User: The target is 2,3,4,5-tetrahydropyridine-2,6-dicarboxylate N-acetyltransferase, or possibly one domain of it: MWFGAVLRGDNEPITIGEESNVQDGSVLHTDPGFALTVGSRVTIGHQAMLHGCTVGEGSLIGIQAVILNGARIGRNCLVGAGALVTEGKQFPDGVLIVGSPARVVRELDAQAIAAMHANTQHYVERAKRFAHELQLIHS

The starting design is a 67-residue minibinder: SMLVDVDGVMVAMQLFRDEDGRLMLAVQVGNERRNVEAAAEPRTVRVEDVTVEVRRRDGMVTIRAHR

Co-folded model of the target and the binder:
């Protein structure tokens, strides 16, 4: 018999791919039946709220965006600042998603996606430096 | 760092690499802070009344928490 967190369905797992960053003030939450999955190389901007949703690899979640249970953001998407992605909403890869309620406003071209990836890499490098310096201060 | 809502208790968590390059999860509830390695085998830590399990597999870190 399999025991542990899985048998407690009201505390679904949070999964985050490597080289992703979750900026300060963001809140991650799950509900029964709604695990939270964030792919690799994703930036989640300040004060975002993610509830039981899926965010594809390489996407950028704008400052103060809210993504609700069952929503799916594809790979390499840009969710605009303050967007409200309502429950169960599904978005394909490579699109710009804005508004409250959120909708696709256009496809992102390769240059836009590359700029998003470069931005995420900068946060990854900054986070490594800050965490190292913080450890030195507290040790 | 990120905030994780565990049954109404906000838990601060931060992924970082230690001096040996190991991927670690810092977990803080109130004034108590513990670190746990995100390893291939699930590892568990208790901070105040919150239990946190973390595992790293295939480039993904999975976190489960409960009170």
């Amino acid at each position: 018999m399999w025991f542990g967190a899985v048998l407690r369905g009201d505390n679904e797992p949070i999964t985050i791919g490597e080289e992703s960053n979750v900026q300060d003030g963001s809140v991650l939450h799950t509900d029964p039946g709604f695990a939270l999955t964030v792919g690799s190389r994703v930036t989640i901007g300040h004060q975002a709220m993610l509830h039981g949703c899926t965010v594809g690899e390489g996407s950028l979640i704008g400052i103060q965006a809210v993504i609700l249970n069952g929503a799916r953001i594809g790979r390499n998407c840009l969710v605009g600042a303050g967007a409200l992605v309502t429950e169960g909403k599904q978005f394909p890869d490579g699109v710009l998603i804005v508004g409250s309620p959120a909708r696709v406003v256009r496809e992102l071209d390769a240059q836009a996606i590359a700029a998003m990836h470069a931005n995420t890499q900068h946060y990854v490098e900054r986070a490594k430096r800050f965490a190292h310096e913080l450890q030195l201060i507290h040790s | 760092s990120m905030l994780v809502d565990v049954d109404g208790v906000m838990v601060a968590m931060q992924l970082f690499r230690d001096e040996d390059g190991r991927l670690m999860l810092a977990v803080q509830v109130g004034n108590e802070r513990r670190n746990v390695e995100a390893a291939a085998e699930p590892r568990t830590v208790r901070v105040e009344d919150v239990t946190v399990e973390v595992r790293r597999r295939d480039g993904m870190v999975t976190i489960r928490a409960h009170r």

Where do they meet?

Reply: Mainly along exposed strand edges. The binder's first strand pairs with target Ser26 and Leu28, and its seventh with target Ile14 and Ile16. All structures and binding effects here are computed, not measured.

User: Does Met60Arg render the binder less effective at binding the target?

Reply: Yes, it is predicted to be less effective. Binder Met60, in the seventh strand, lies against target Thr15, Ile16 and Gly17. With arginine the complex cannot be modelled reliably, perhaps because a charge suits that uncharged patch poorly. The starting design stays the running best.

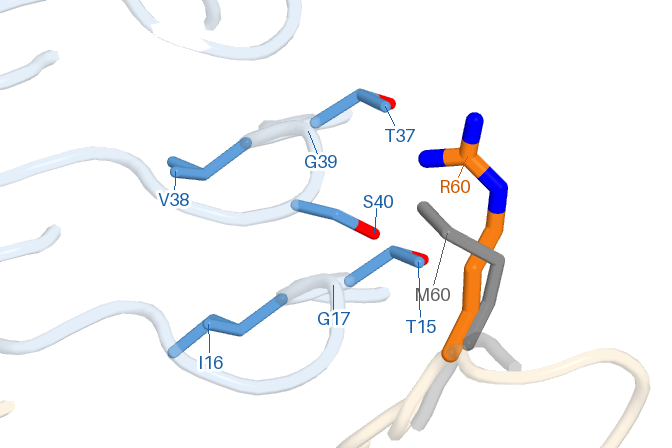
Met60Arg near target Thr15, Ile16 and Gly17, with the old side chain gray, the new one orange and the target blue. These views use one predicted model apiece and draw its polar contacts as dashes; the text goes by what most predictions agree on, which may be fewer bonds.

User: Would you expect Thr62Glu to help the binder engage the target?

Reply: No, it is expected to hinder engagement, so threonine stays. Binder Thr62, further along that strand, hydrogen-bonds to target Thr15, whereas glutamate rests against target Pro13. Binder Asp5 gains a backbone hydrogen bond to target His29, but apparently that cannot make up for losing a short, well-placed hydroxyl.

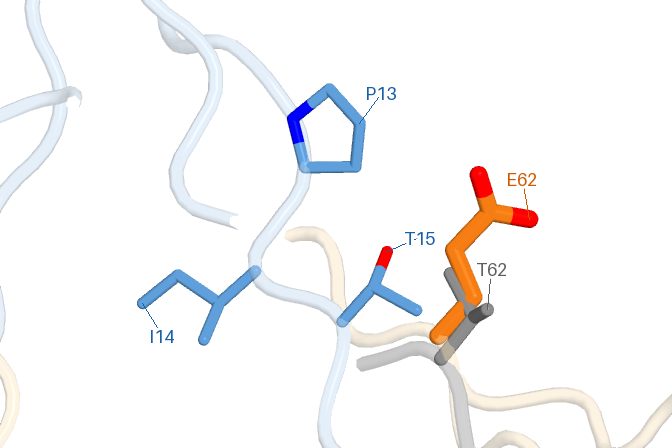
Thr62Glu beside target Pro13, Ile14 and Thr15.

User: Should I expect Ser1Gln to boost binding?

Reply: No, no real change is predicted. At the binder's N-terminus, serine's backbone hydrogen bond to target Asp24 gives way to one between the glutamine and target Val22 backbones. It looks like an even trade, and serine stays.

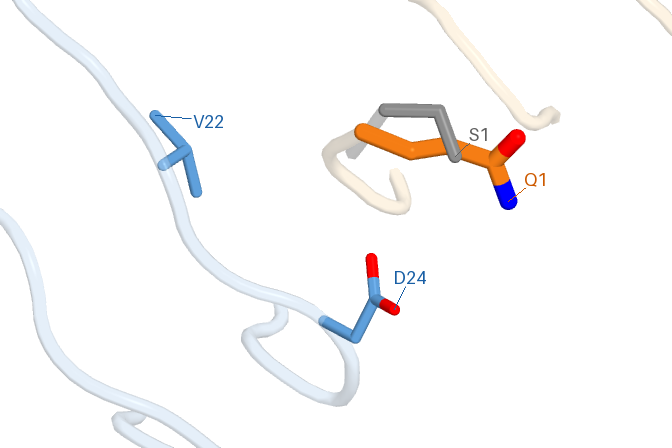
Ser1Gln with target Val22 and Asp24.

User: Compare the His66Arg variant with the running best: which binds more tightly?

Reply: Neither; the predictions look equivalent. Binder His66, late in the seventh strand, only grazes target Asn11, and arginine finds no lasting partner. Binder Glu19 comes to rest on target Gln135 without evident benefit. Histidine remains.

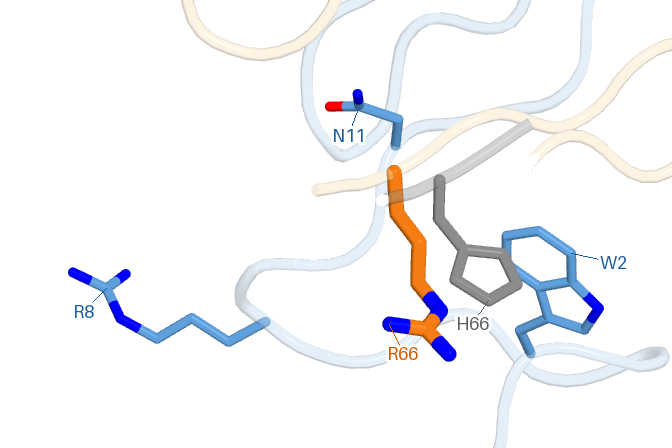
His66Arg near target Trp2, Arg8 and Asn11.

User: I'm thinking about Ala12Pro. Worth it?

Reply: Probably, yes. A large gain in binding is predicted, making this the running best. Neither residue at this position in the binder's second strand keeps contact with the target, so contacts don't explain it. Proline restricts the backbone and might steady a useful shape, but that is conjecture.

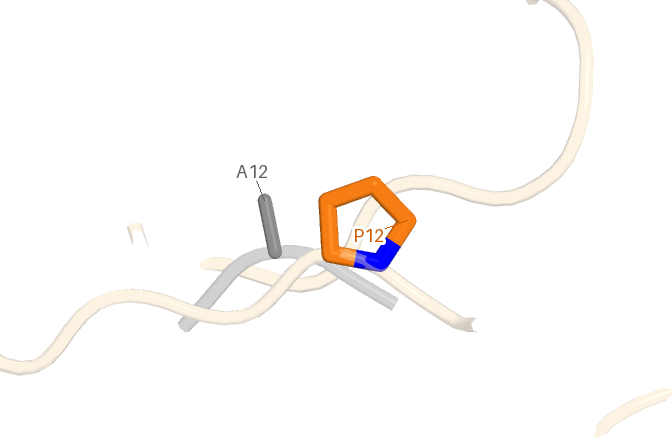
Ala12Pro, with no target residue close enough to draw.

User: Is the Asp7Leu+Arg56Thr variant going to bind worse?

Reply: Yes, much worse by prediction, so both replacements are dropped. Binder Asp7, in a loop, hydrogen-bonds to target Asn11; leucine merely leans on that residue and target Asp10. In the binder's sixth strand, threonine loses Arg56's salt bridge to target Glu18.

Binder Asp5 gains a backbone hydrogen bond to target Asn11, but binder Ala65 loses its own, and binder Met60 leaves target Ile16. The lost polar pairings may matter, though this round cannot separate the replacements.

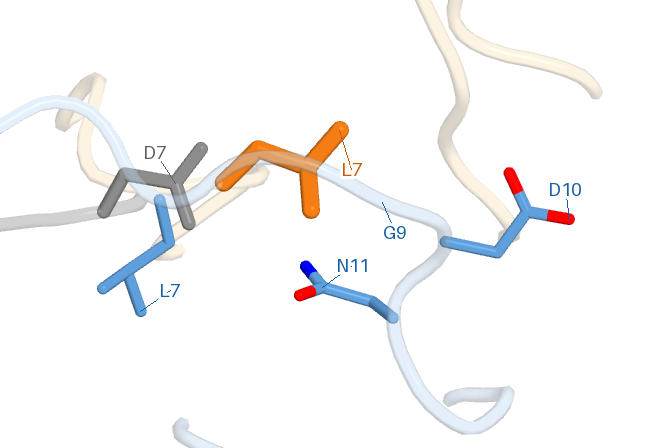
Asp7Leu near target Gly9, Asp10 and Asn11.

User: Does Phe16Tyr make the binder less effective?

Reply: No, it is modelled as equally effective. Neither ring holds a contact with the target from this spot in the binder's second strand, so the added hydroxyl presumably has little to offer. Phenylalanine stays.

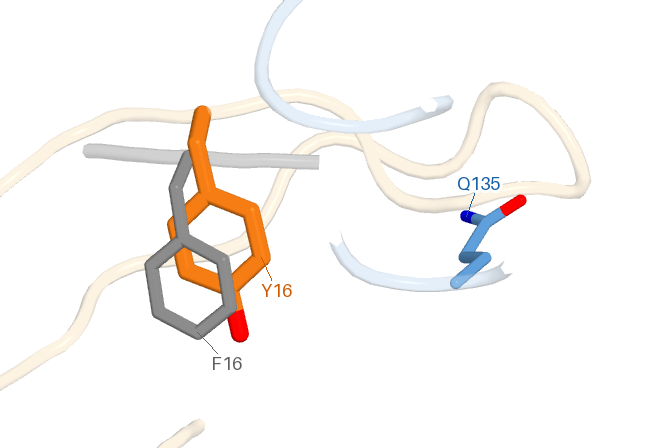
Phe16Tyr with target Gln135.

User: Would you expect Met2Arg+Arg56Asn to help engagement?

Reply: No, it is predicted to hinder it severely, and neither replacement is kept. Binder Met2, in the first strand, nestles against target Ile16, Val22 and Leu28, while binder Arg56 pairs with target Glu18. The variant has no dependable placement on the target. Pushing a charge into that hydrophobic patch is a plausible cause, but removing Arg56 may contribute.

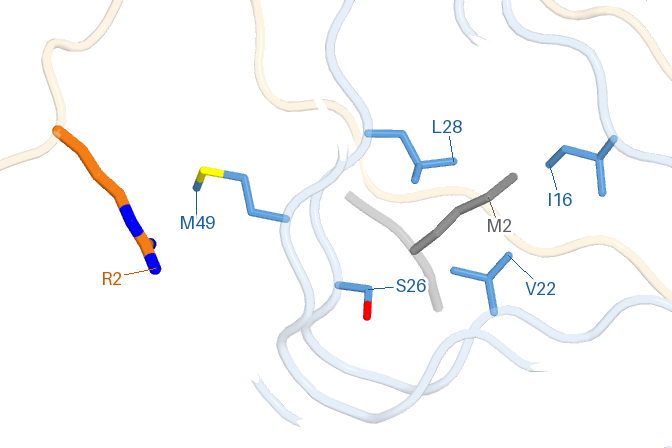
Met2Arg near target Ile16, Val22 and Leu28, with the variant laid onto the earlier design's pose.

User: Should I expect a boost from Val4Asn+Arg56Lys?

Reply: No, a steep decline is predicted, so the running best stands. Binder Val4, in the first strand, makes a hydrophobic contact with target Ile14; asparagine sits against target Arg8 instead. Lysine only brushes target Glu18.

The whole binder shifts: its Gln14 meets target Met1, its Ser1 lets go of target Asp24, and its Met2 leaves target Ile16 and Val22. A polar residue may anchor that strand poorly, though this round alone cannot assign the blame.

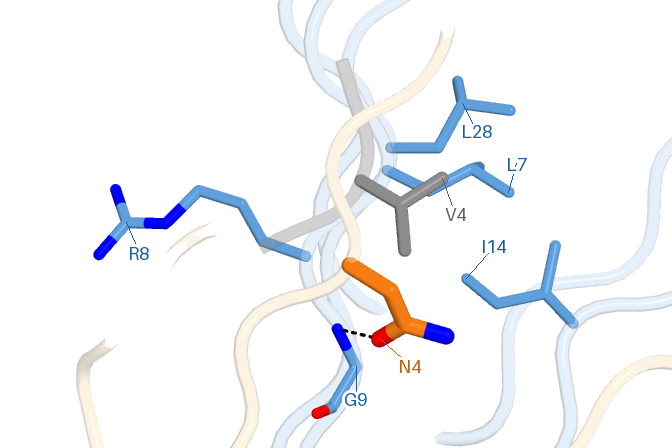
Val4Asn near target Arg8, Ile14 and Leu28.

User: Which binds more tightly, Asp5Glu+Asp7Tyr or the running best?

Reply: The running best, according to the prediction, so it stays. In the binder's first strand, glutamate preserves Asp5's backbone pairing with target Leu28 and its hydrogen bond and packing with target His29. Tyrosine gives up target Asn11, hydrogen-bonding to the target's Gly9 backbone and to Asp10, which it also lies against. Both Asp7 replacements lose the Asn11 bond, which is suggestive, but neither appears alone.

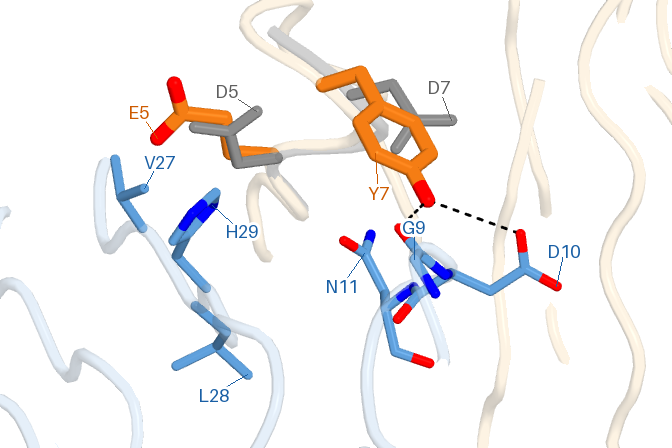
Asp5Glu+Asp7Tyr with target Gly9, Asp10, Asn11, Leu28 and His29.

User: What about Asp5His+Arg64Trp? Worth it?

Reply: Probably, yes. Binding is predicted to improve, and both join the running best. Histidine keeps aspartate's contacts with target Leu28 and His29. Tryptophan, in the binder's seventh strand, rests on target Pro13 as arginine does, while binder Met60 loses touch with target Ile16. These contacts don't explain the gain. Aromatic rings may fit better against histidine and proline, but neither replacement can be credited alone.

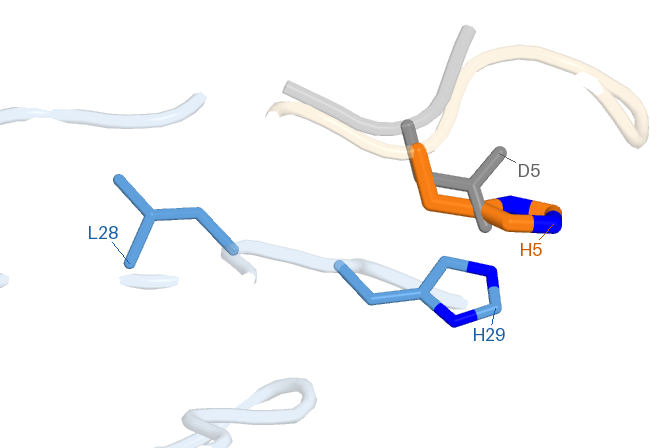
Asp5His with target Leu28 and His29.

User: Is Arg56His+Val61Pro going to bind worse?

Reply: Yes, far worse in the prediction, and both are discarded. Histidine loses the binder's salt bridge to target Glu18. Binder Val61 pairs with the backbone of target Ile16; proline retains a backbone hydrogen bond there and adds packing. Still, proline has no amide hydrogen to donate and could strain the seventh strand. Either replacement might be responsible.

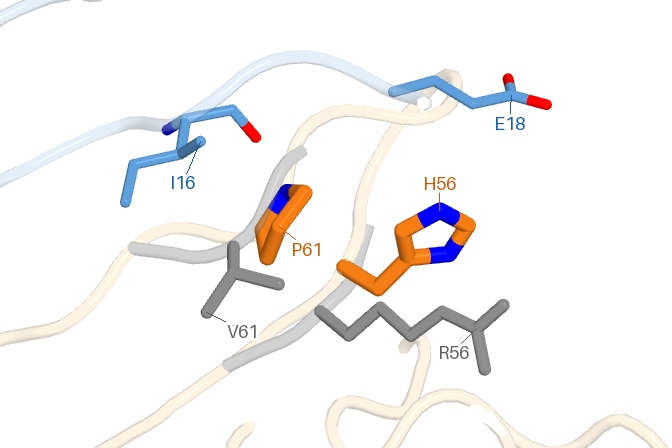
Arg56His+Val61Pro with target Ile16 and Glu18.

User: Does Met60Leu leave the binder less effective?

Reply: No, it is predicted to be about as effective, and methionine stays. Leucine keeps the contact with target Thr15 but not Gly17, and binder Arg55 ends up near the like charge of target Arg8. Given the arginine result, this position seems to prefer a hydrophobic side chain without requiring methionine.

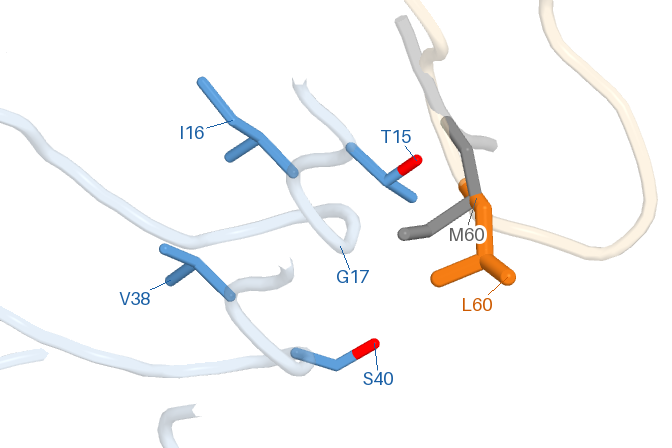
Met60Leu near target Thr15, Ile16 and Gly17.

User: Would Glu19Gln+Arg56Lys help the binder engage?

Reply: No, predicted engagement seems unaffected, so neither is adopted. Binder Glu19, in a loop, skims target Gln135, whereas glutamine forms a backbone hydrogen bond with it. Lysine loses the salt bridge to target Glu18, and binder Arg55 and His66 come close to target Arg8.

Unless glutamine compensates, that bridge is dispensable. This points toward the partner replacements as causes of the earlier declines involving binder Arg56.

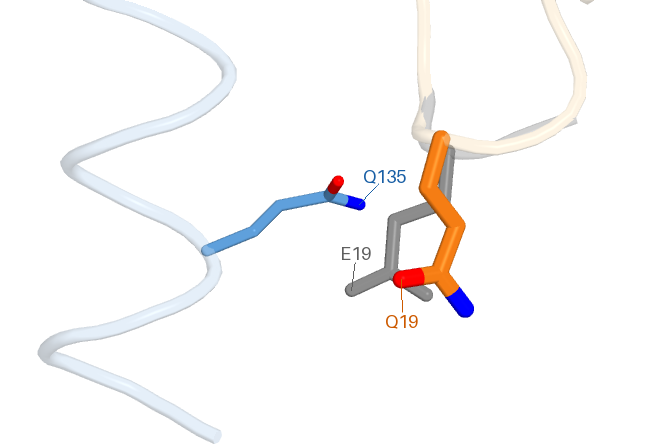
Glu19Gln beside target Gln135, with the old binder laid onto the new pose.

User: Should I expect Thr62Tyr to boost binding?

Reply: No, expect a large decline. Threonine hydrogen-bonds to target Thr15, but with tyrosine no convincing binding arrangement emerges. Glutamate also fares worse here, suggesting that longer side chains cannot reproduce threonine's close fit, even when they can hydrogen-bond. Threonine stays.

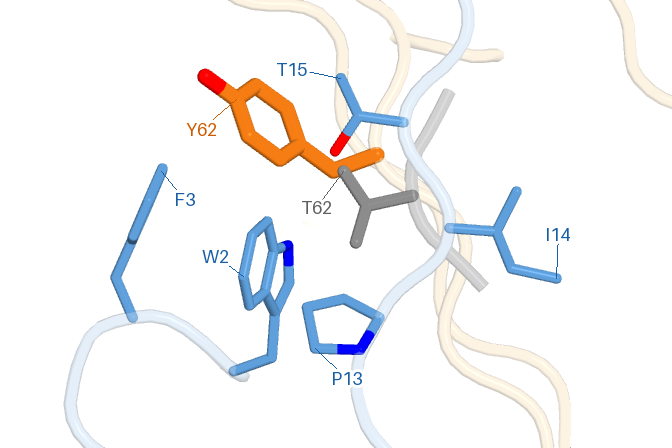
Thr62Tyr near target Pro13, Ile14 and Thr15.

User: Compare Ala65Ser with the running best: which binds more tightly?

Reply: The Ala65Ser variant is predicted to, and it becomes the running best. Serine keeps alanine's backbone hydrogen bond from the binder's seventh strand to target Asn11. The new contacts are nearby: binder Thr62 settles against target Pro13, and binder His66 against target Arg8 and Gly9. Serine may help indirectly by seating the strand more closely.

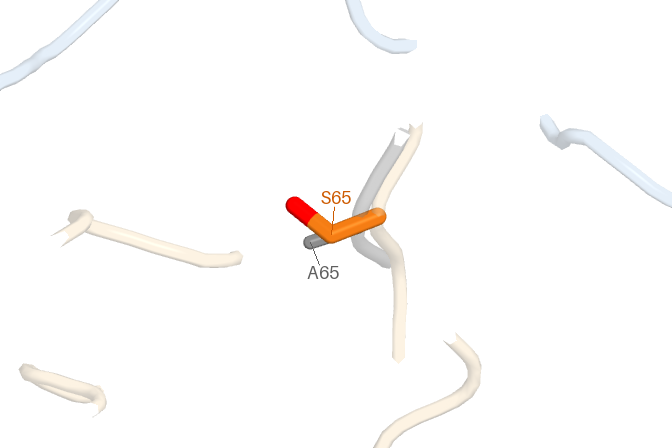
Ala65Ser, with no target residue close enough to draw.

User: Which design is best overall, and what does this target want?

Reply: The best carries Asp5His+Ala12Pro+Arg64Trp+Ala65Ser. It has a confidently modelled interface and is predicted to bind far better than the start: SMLVHVDGVMVPMQLFRDEDGRLMLAVQVGNERRNVEAAAEPRTVRVEDVTVEVRRRDGMVTIWSHR

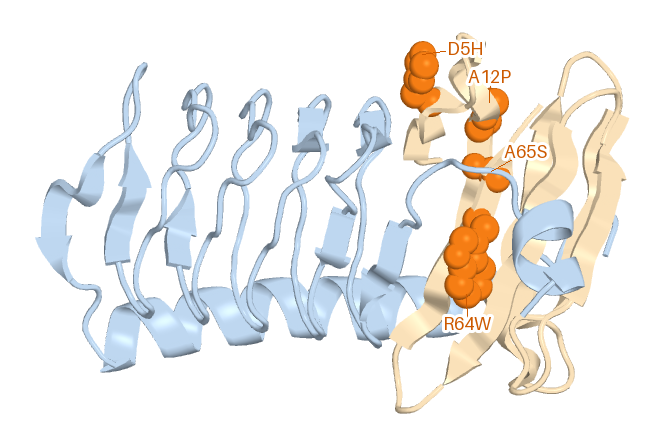
The final complex, target pale blue and binder pale orange, with side chains that differ from the start as orange spheres.

The predictions favor keeping both strand pairings: binder Leu3 and His5 along target Ser26 and Leu28, and binder Gly59, Val61 and Ile63 along target Glu18, Ile16 and Ile14. They favor hydrophobic side chains at binder positions 2 and 4, against target Ile16, Val22, Leu28 and Ile14, and methionine or leucine at 60, over target Thr15.

The favored polar contacts use short side chains, with binder Thr62 bonding to target Thr15 and, less certainly, binder Asp7 to target Asn11. Binder His5 and Trp64 are favored as a pair, while Pro12 and Ser65 seem to help indirectly. In the final model, target Arg8 meets binder Trp64 and His66 and forms a salt bridge with binder Glu53; the Arg56 bridge to target Glu18 is absent.

The predictions argue against arginine at binder position 60 and long or bulky residues at 62. More tentatively, since these appear only in paired replacements, they discourage charged or polar residues at 2 and 4, losing aspartate at 7, and proline at 61.